Q: The target is 7-cyano-7-deazaguanine synthase from Bacteroides fragilis.

Target sequence: MKNDSAVVLFSGGQDSTTCLFWAKKHFKKVYALSFLYGQKHAHEVELARGIAERAGVEFHVMDTSFIGSLGSNSLTDTSISMDEDKPKDSFPNTFVPGRNLFFLSIAAVFAREQGAFHLVTGVSQTDYSGYPDCRDSFIKSLNVTLNLAMDEQFVIHTPLMWIDKAETWALADELGVFDLVRNETLTCYNGIPADGCGHCPACKLRKQGLEEYLSKRNR

Starting minibinder: GTKKLDELIEKHREALEAFYYAKTVKARYRLQMKFDEAYADLLEEAVKSPENIAIFLAHFQELANKAIEVKRQ

Modelled complex:
């Protein structure tokens, strides 16, 4: 590889932790970059730090709380995304318009400062994501934009783009980190690590994939 | 022209197909590297001209449309 360093956009959830260990297998140096954005993310950032430290990966936090200063009609209005009691079919609980555009652009600038030109993100279009900024065509468009804007040869890696949740568990197991991902990551919208609260949309998707994978593995 | 870009698009399409239809987790894991390399080569060529960028973006929009169609079936 021309460059052996990568930056992983790292939240400490199932997907980003699987991608962290995927990146460790493919690159000599891996940086984990978390984004702090509102006070409820502080607990999540500390959990993410713990995972990165155990993985031996250099951990960095980017304060992006300024996103919350945009108005209610903006793509980045966090007050809309903080309304967690709305029905799932009207607003996804994690909806923040353009979030990945913003975070990947910041990650590219951070990576360039480290001399790293590989970015890794855990987005997937196959897990029924309603978010435009998780689509493969968006990620590929952004990669062109970043390379033109910075006159660099960044590659954005999306190891989970074309696989489902059960296949994501299988990948974690292939990487030797199934137990770590199951027991220590935070996917739950209500802040409960591991198996979570059992009833939020994120917990339901995680559990469905886990049960499907375990049924195949136990055969 | 765009002959080199067209060749890299076909290589990428073939690599994605091999990755997507892999029968085992181990095979898929290894094929991910080939798919990533095909993408990196395609991207490097794409940024060389506005015409290449347009073709590159159309390729990925086509893949997205096919993914939606497969899901509905």
């Amino acid at each position: 590889m021309k460059n052996d360093s990568a930056v992983v956009l790292f939240s400490g959830g199932q997907d980003s932790t699987t991608c962290l260990f995927w990146a460790k297998k493919h690159f000599k140096k891996v940086y984990a970059l978390s984004f702090l954005y509102g006070q409820k993310h502080a607990h999540e950032v500390e959990l993410a730090r713990g995972i990165a430290e155990r993985a031996g990966v250099e951990f960095h936090v980017m304060d992006t709380s300024f996103i919350g200063s945009l108005g209610s009609n903006s793509l980045t209005d966090t007050s809309i995304s903080m309304d967690e009691d709305k029905p799932k079919d009207s607003f996804p609980n994690t909806f923040v318009p353009g979030r990945n555009l913003f975070f990947l652009s910041i990650a590219a600038v951070f990576a360039r400062e480290q001399g790293a030109f590989h970015l890794v993100t855990g987005v997937s279009q196959t897990d029924y994501s309603g978010y435009p900024d998780c689509r493969d065509s968006f990620i590929k468009s952004l990669n062109v934009t970043l390379n033109l804007a910075m006159d660099e040869q960044f590659v954005i890696h999306t190891p989970l783009m074309w696989i489902d949740k059960a296949e994501t568990w299988a990948l974690a197991d292939e990487l030797g980190v199934f137990d770590l991902v199951r027991n220590e990551t935070l996917t739950c919208y209500n802040g409960i690590p591991a198996d979570g609260c059992g009833h939020c949309p994120a917990c339901k998707l995680r559990k469905q994939g886990l049960e499907e994978y375990l049924s195949k593995r136990n055969r | 022209g765009t002959k080199k870009l067209d060749e890299l698009i076909e290589k990428h399409r073939e690599a994605l197909e091999a990755f997507y239809y892999a029968k085992t987790v181990k095979a898929r894991y290894r094929l991910q590297m080939k798919f990533d390399e095909a993408y990196a080569d395609l991207l490097e060529e794409a940024v060389k001209s506005p015409e290449n960028i347009a073709i590159f973006l159309a390729h990925f929009q086509e893949l997205a449309n096919k993914a939606i169609e497969v899901k509905r079936q």

A: Every structure and outcome here is a computed prediction, not a laboratory measurement.

Q: The first step is Y39F+E44K, in binder helix 2. Y39 lies against target K140 and V155 and hydrogen-bonds to N143, while E44 grazes target Q153. What happens?

A: The calculation is indifferent, so the start remains the working design. F39 keeps the same neighbors without the hydrogen bond, and K44 settles against target Q153. The tyrosine hydroxyl seems dispensable.

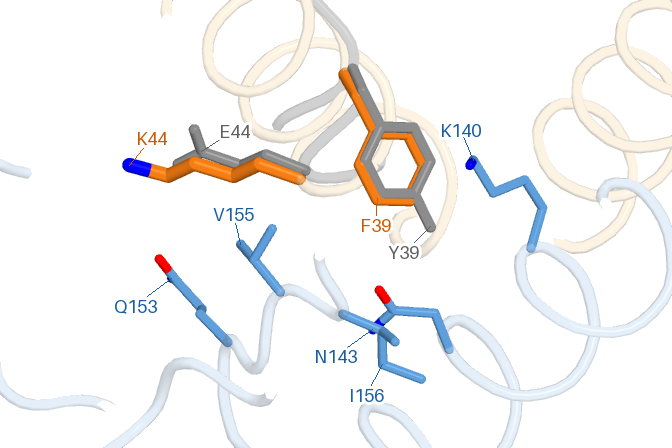
Y39F+E44K near target K140, N143, Q153 and V155, with old side chains gray, new ones orange and target residues blue. Only one of the repeated predictions is pictured each time, with dashes for its possible hydrogen bonds; a bond that most other predictions lack is treated as absent in the text.

Q: What about D36F+V47T? In helix 2, D36 brushes target W22 and H157, and V47 rests on target V144.

A: The pair is strongly disfavored. F36 lies against target W22, H157, T158 and P159, but T47 leaves V144. The ring may be too bulky, or the lost hydrophobic contact may be costly.

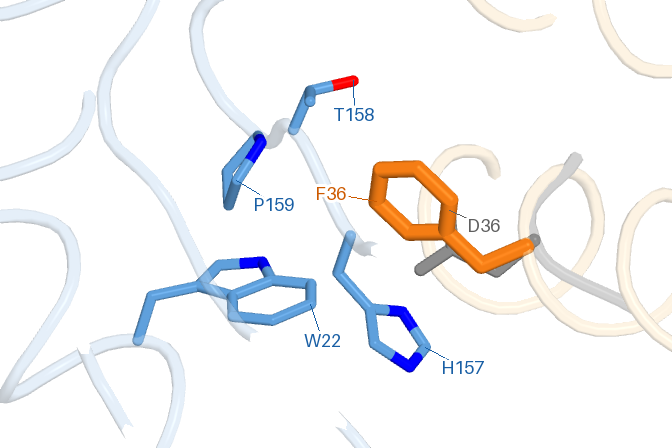
D36F beside target W22, H157, T158 and P159.

Q: D36E+Y39S+V47I changes those positions plus the tyrosine over target K140 and V155. How does it fare?

A: The calculation disfavors it. E36 hydrogen-bonds to target H157, but S39 hardly reaches K140 and I47 leaves V144. Lost packing plausibly outweighs the new bond.

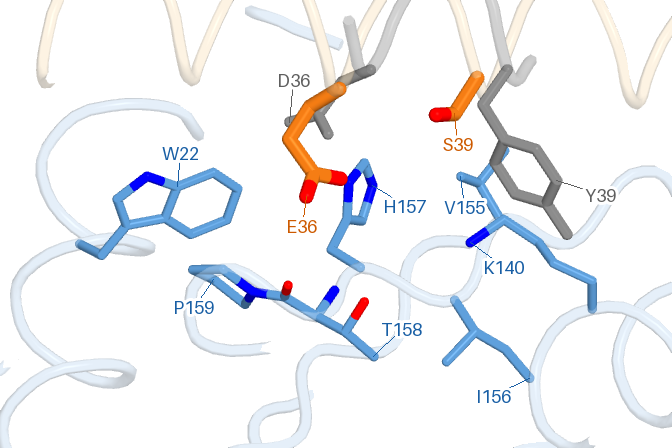
D36E+Y39S with target W22, K140, V155 and H157.

Q: And I53Q+A67F, in helix 3, where I53 meets target V144 and A67 meets target W162?

A: This is disfavored too, although both new residues keep those partners. Glutamine may suit the hydrophobic patch poorly, or phenylalanine may crowd the tryptophan.

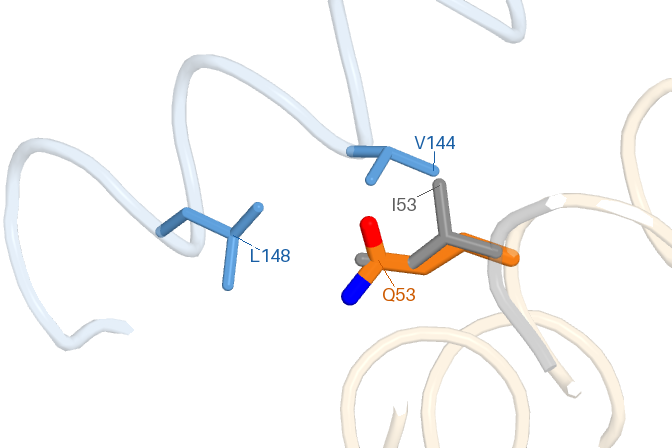
I53Q near target V144 and L148.

Q: Next is K26R+F60M+A64E+K71R. F60 rests on target K140. The others make only faint contact: K26 with target E174, A64 with S137, and K71 with Q125 and T126.

A: The calculation favors this set, which becomes the working design. R26 forms a salt bridge with target E174, M60 stays on K140, and R71 meets T126. E64 touches target Q125 and W162 and hydrogen-bonds to S137 and the backbone of D136 and S137. Better polar pairing may help, but no single mutation can take the credit.

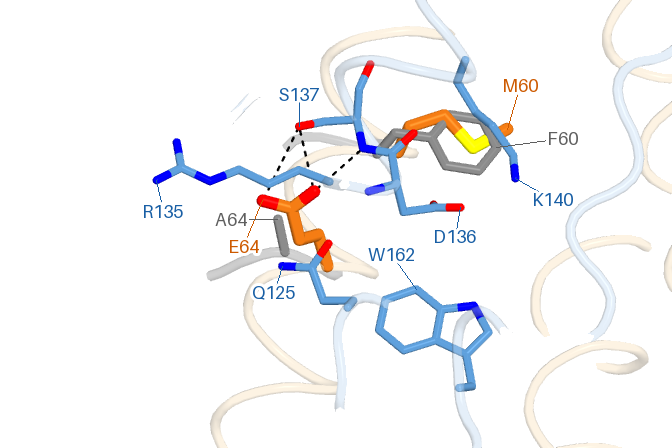
A64E+F60M with target Q125, D136, S137, K140 and W162.

Q: What does E37N+L63M do? E37 grazes target M1, and L63, in helix 3, has no lasting target contact.

A: It is slightly favored and carried forward. Neither position gains a contact, so the cause is unclear. Elsewhere, binder V25 trades target E174 for L171, and binder M33 reaches H157.

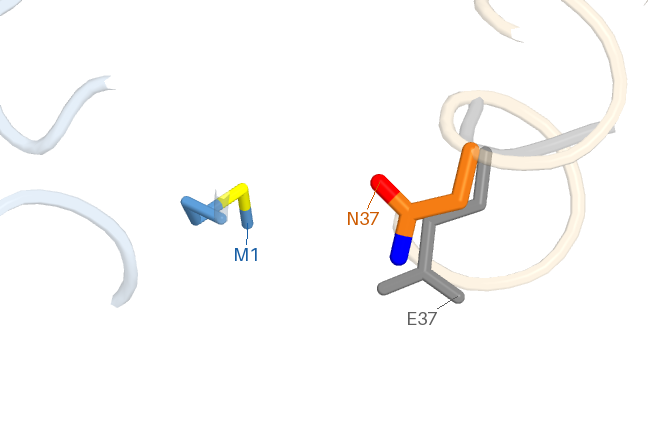
E37N beside target M1.

Q: How about F19Y+A40G? F19, in helix 1, skims target W162, and A40, in helix 2, sits on target V155.

A: The result is about level, and the pair is dropped. Y19 lightly touches target P159, W162 and I163, while G40 loses most of the contact with V155. That methyl group apparently contributes little.

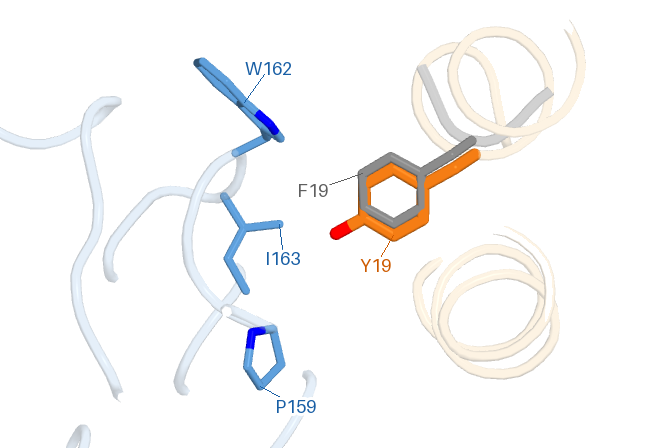
F19Y near target P159, W162 and I163.

Q: Then E7K+E64A? E7 is off the interface, while E64 hydrogen-bonds to target Q125 and S137 and touches W162.

A: The calculation has no preference, so the working design stands. A64 retains only target W162, which suggests that the glutamate's hydrogen bonds are not essential.

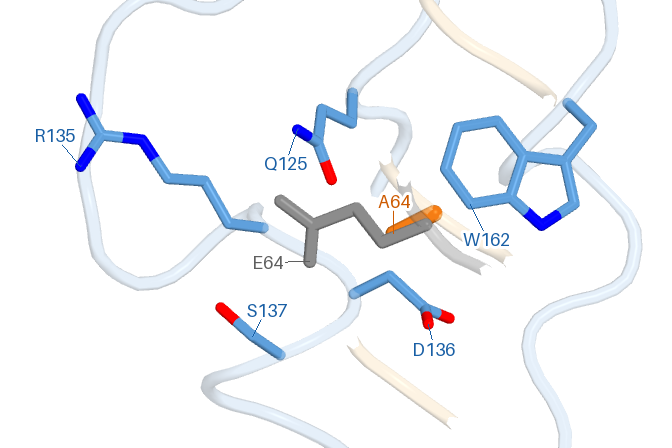
E64A with target Q125, S137 and W162.

Q: F19Y+R28K+A40G repeats an earlier pair and also changes R28, which forms a salt bridge from helix 2 to target E167. What follows?

A: It is slightly favored, and all three mutations join the working design. Y19 and G40 make the same light contacts as before, while K28 loses the salt bridge and just reaches target I163. Since the pair alone is neutral, R28K appears to make the difference, though the contacts do not explain why.

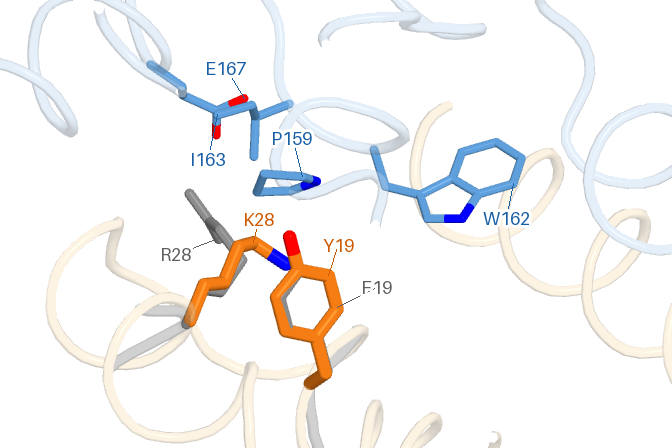
F19Y+R28K near target W162, I163 and E167.

Q: What of R26H+M33L+N37I? R26 pairs with target E174, M33 nestles among target M1, W22, H26 and F27, and N37 grazes M1.

A: It makes little difference and is not kept. The new histidine hydrogen-bonds to target E174, L33 only skims target M1 and H26, and I37 loses contact. The thinner packing seems to be tolerated.

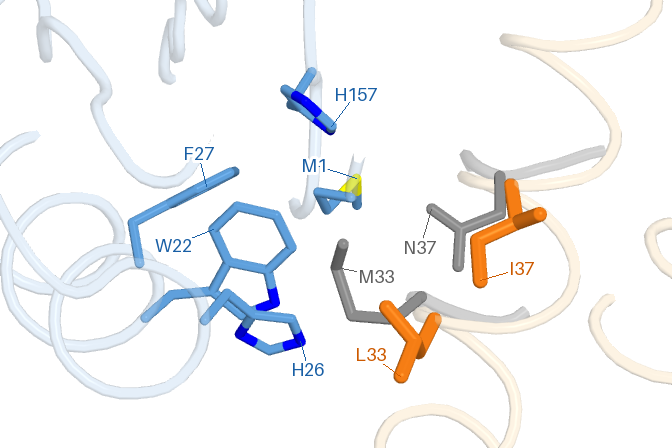
M33L+N37I with target M1, W22, H26 and F27.

Q: And T2N+D6L, in the binder's opening loop and helix 1, where neither residue has a target partner?

A: The calculation rates it about equal, and the working design stays. Both replacements remain off the interface, which probably explains the result.

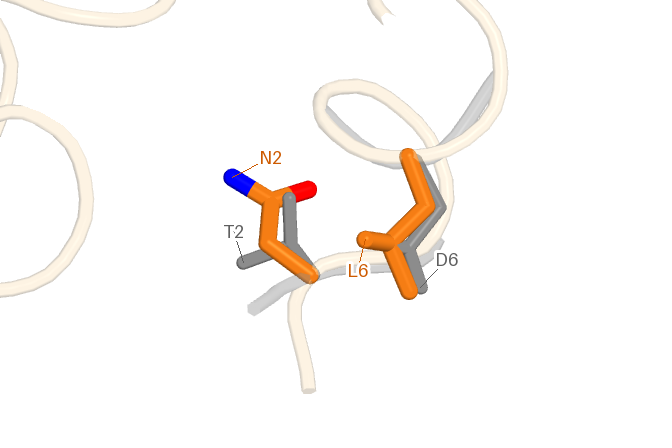
T2N+D6L, with no target residue close enough to draw.

Q: In R26K+A27E+H59Y, only R26 starts with a contact, its salt bridge to target E174. How does that compare?

A: It is neither favored nor disfavored, and is set aside. K26 touches target E174 without the bridge, and E27 and Y59 find no partner. The bridge looks optional.

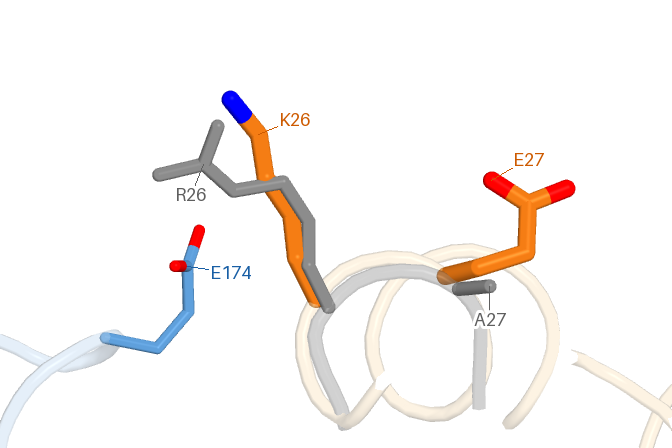
R26K+A27E near target E174.

Q: What about Y29D+L43Y+A67M? In helix 2, Y29 lies among target W22, H26, L171, E174 and L175, and L43 covers target N143 and V144. A67 meets target W162.

A: The calculation strongly disfavors it. D29 hydrogen-bonds to target W22 and H26 and forms a salt bridge with K25, but abandons the leucines. Y43 keeps target V144 and bonds to N147, and M67 stays on W162. Binder M33 also loses target W22 and H26. Putting a charge in a largely hydrophobic pocket is a likely cost, though the larger residues at 43 and 67 may share the blame.

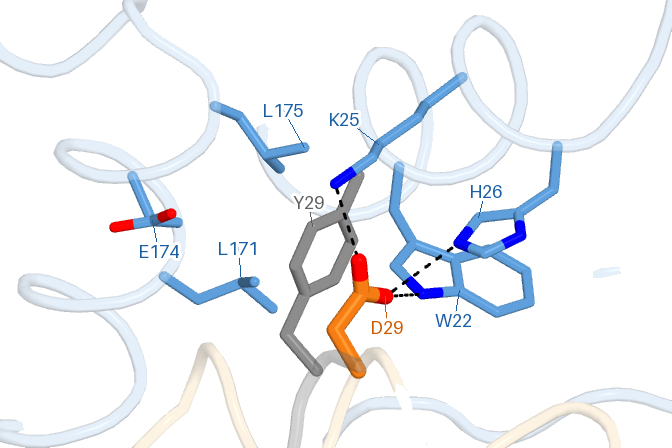
Y29D among target W22, K25, H26, L171 and L175.

Q: Next is Q32F+Y39F+M60W. Q32 touches target W22 and P159, Y39 has target K140, N143 and V155, and M60 also rests on K140.

A: This set is disfavored. F32 adds target T158, F39 loses the N143 bond, and W60 keeps K140. Elsewhere, binder Y29 loses target L175 and binder I53 loses L148. Y39F is tolerated in the first step, so bulk at 32 or 60 is the likelier problem.

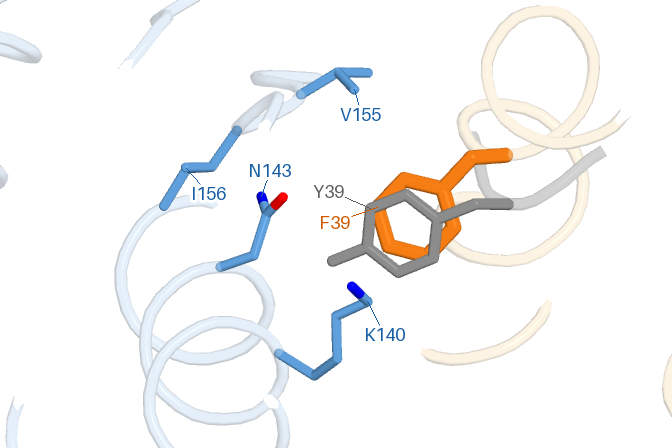
Y39F beside target K140, N143 and V155.

Q: How does Y20V+Y39E+L57T fare? Besides Y39, it changes Y20, against target W162, and L57, against target S141.

A: It comes out even and is not adopted. V20 loses contact and T57 hardly reaches target S141, while E39 forms a salt bridge with K140, near the like-charged D136. That bridge may offset the lost packing.

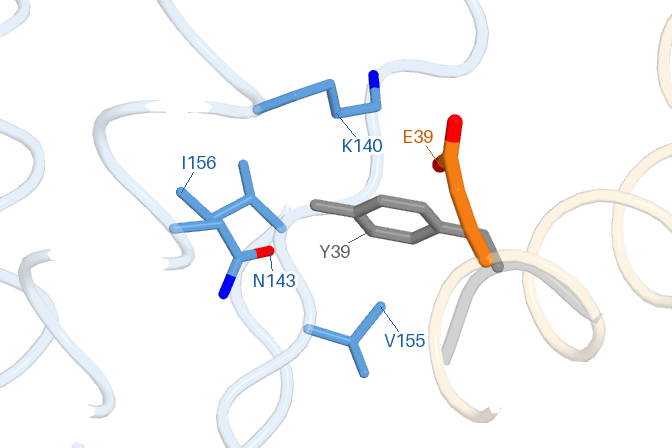
Y39E with target K140, N143 and V155.

Q: And I53L+F56V+Q61N+A67F, all in helix 3? I53 touches target V144 and L148, F56 covers K140 and V144, Q61 brushes S137, and A67 meets W162.

A: It is disfavored by the calculation. L53 keeps only target V144, V56 loses contact, and N61 and F67 keep their partners. Binder L43 and V47 also come off V144. Uncovering that patch may be the cost, although A67F is again a suspect.

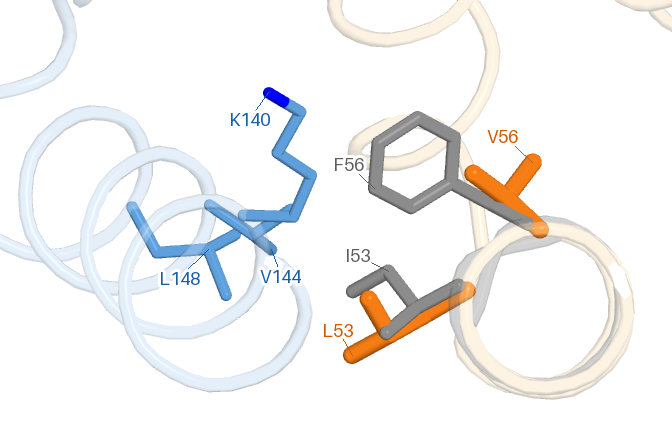
I53L+F56V near target K140, V144 and L148.

Q: What happens with Y29H+N37I+R71L? Y29 fills the pocket by target W22 and L171, N37 grazes target M1, and R71 now forms salt bridges with target D164 and E167.

A: The calculation sees no real change, so the working design holds. H29 hydrogen-bonds to target H26 and keeps L171 and E174, I37 meets target K2, and L71 moves onto W162. A smaller ring may preserve enough of the tyrosine's packing.

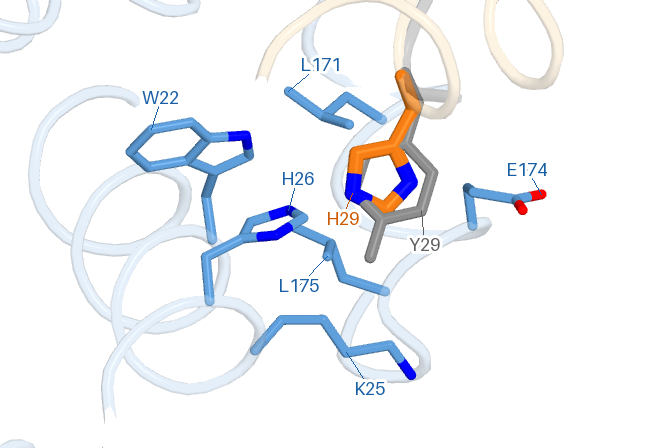
Y29H among target W22, H26, L171 and E174.

Q: And A27E+A58K+E64S+N65D? Only E64 engages the target, at Q125, S137, W162 and the like-charged D136.

A: This is also a tie and is not kept. S64 hydrogen-bonds to target D136 and touches W162, while the others stay clear. Position 64 again seems to accept a small residue.

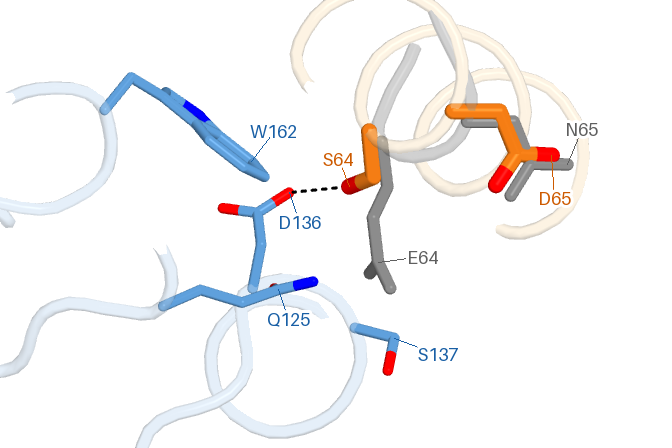
E64S+N65D near target Q125, D136, S137 and W162.

Q: Which design is best overall?

A: The working design carrying F19Y+K26R+R28K+E37N+A40G+F60M+L63M+A64E+K71R. The calculation strongly favors it over the start and models its interface with confidence.

Its sequence: GTKKLDELIEKHREALEAYYYAKTVRAKYRLQMKFDNAYGDLLEEAVKSPENIAIFLAHMQEMENKAIEVRRQ

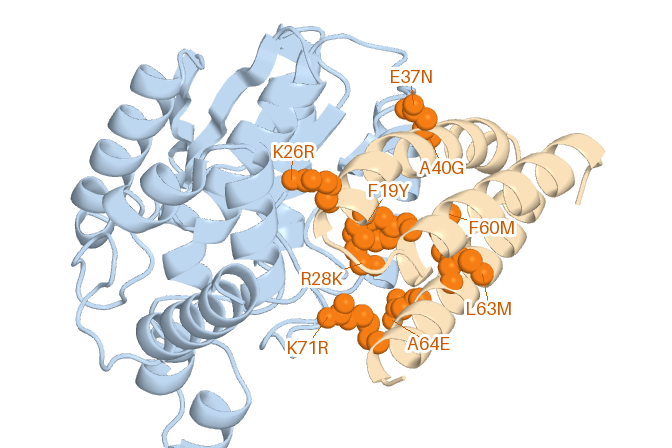
The whole complex, with the target pale blue, the binder pale orange and side chains that differ from the start as orange spheres.

Q: What does this target want from a binder?

A: The predictions favor covering its hydrophobic patches, although grouped mutations leave individual roles inferred. One patch takes a ring at binder position 29, against target W22, H26 and L171, with Q32, M33 and D36 nearby. Another, around target V144 and L148, takes the nonpolar binder residues L43, V47, I53 and F56. Binder M60 and either a ring or glutamate at 39 suit target K140, and a small A67 suits target W162.

Polar contacts from binder 26, 64 and 71 appear replaceable, and mutations away from the interface do little. The disfavored sets suggest avoiding aspartate at 29, serine at 39, extra bulk at 32, 36, 43, 60 or 67, and mutations at 47, 53 or 56 that thin the hydrophobic cover over target V144.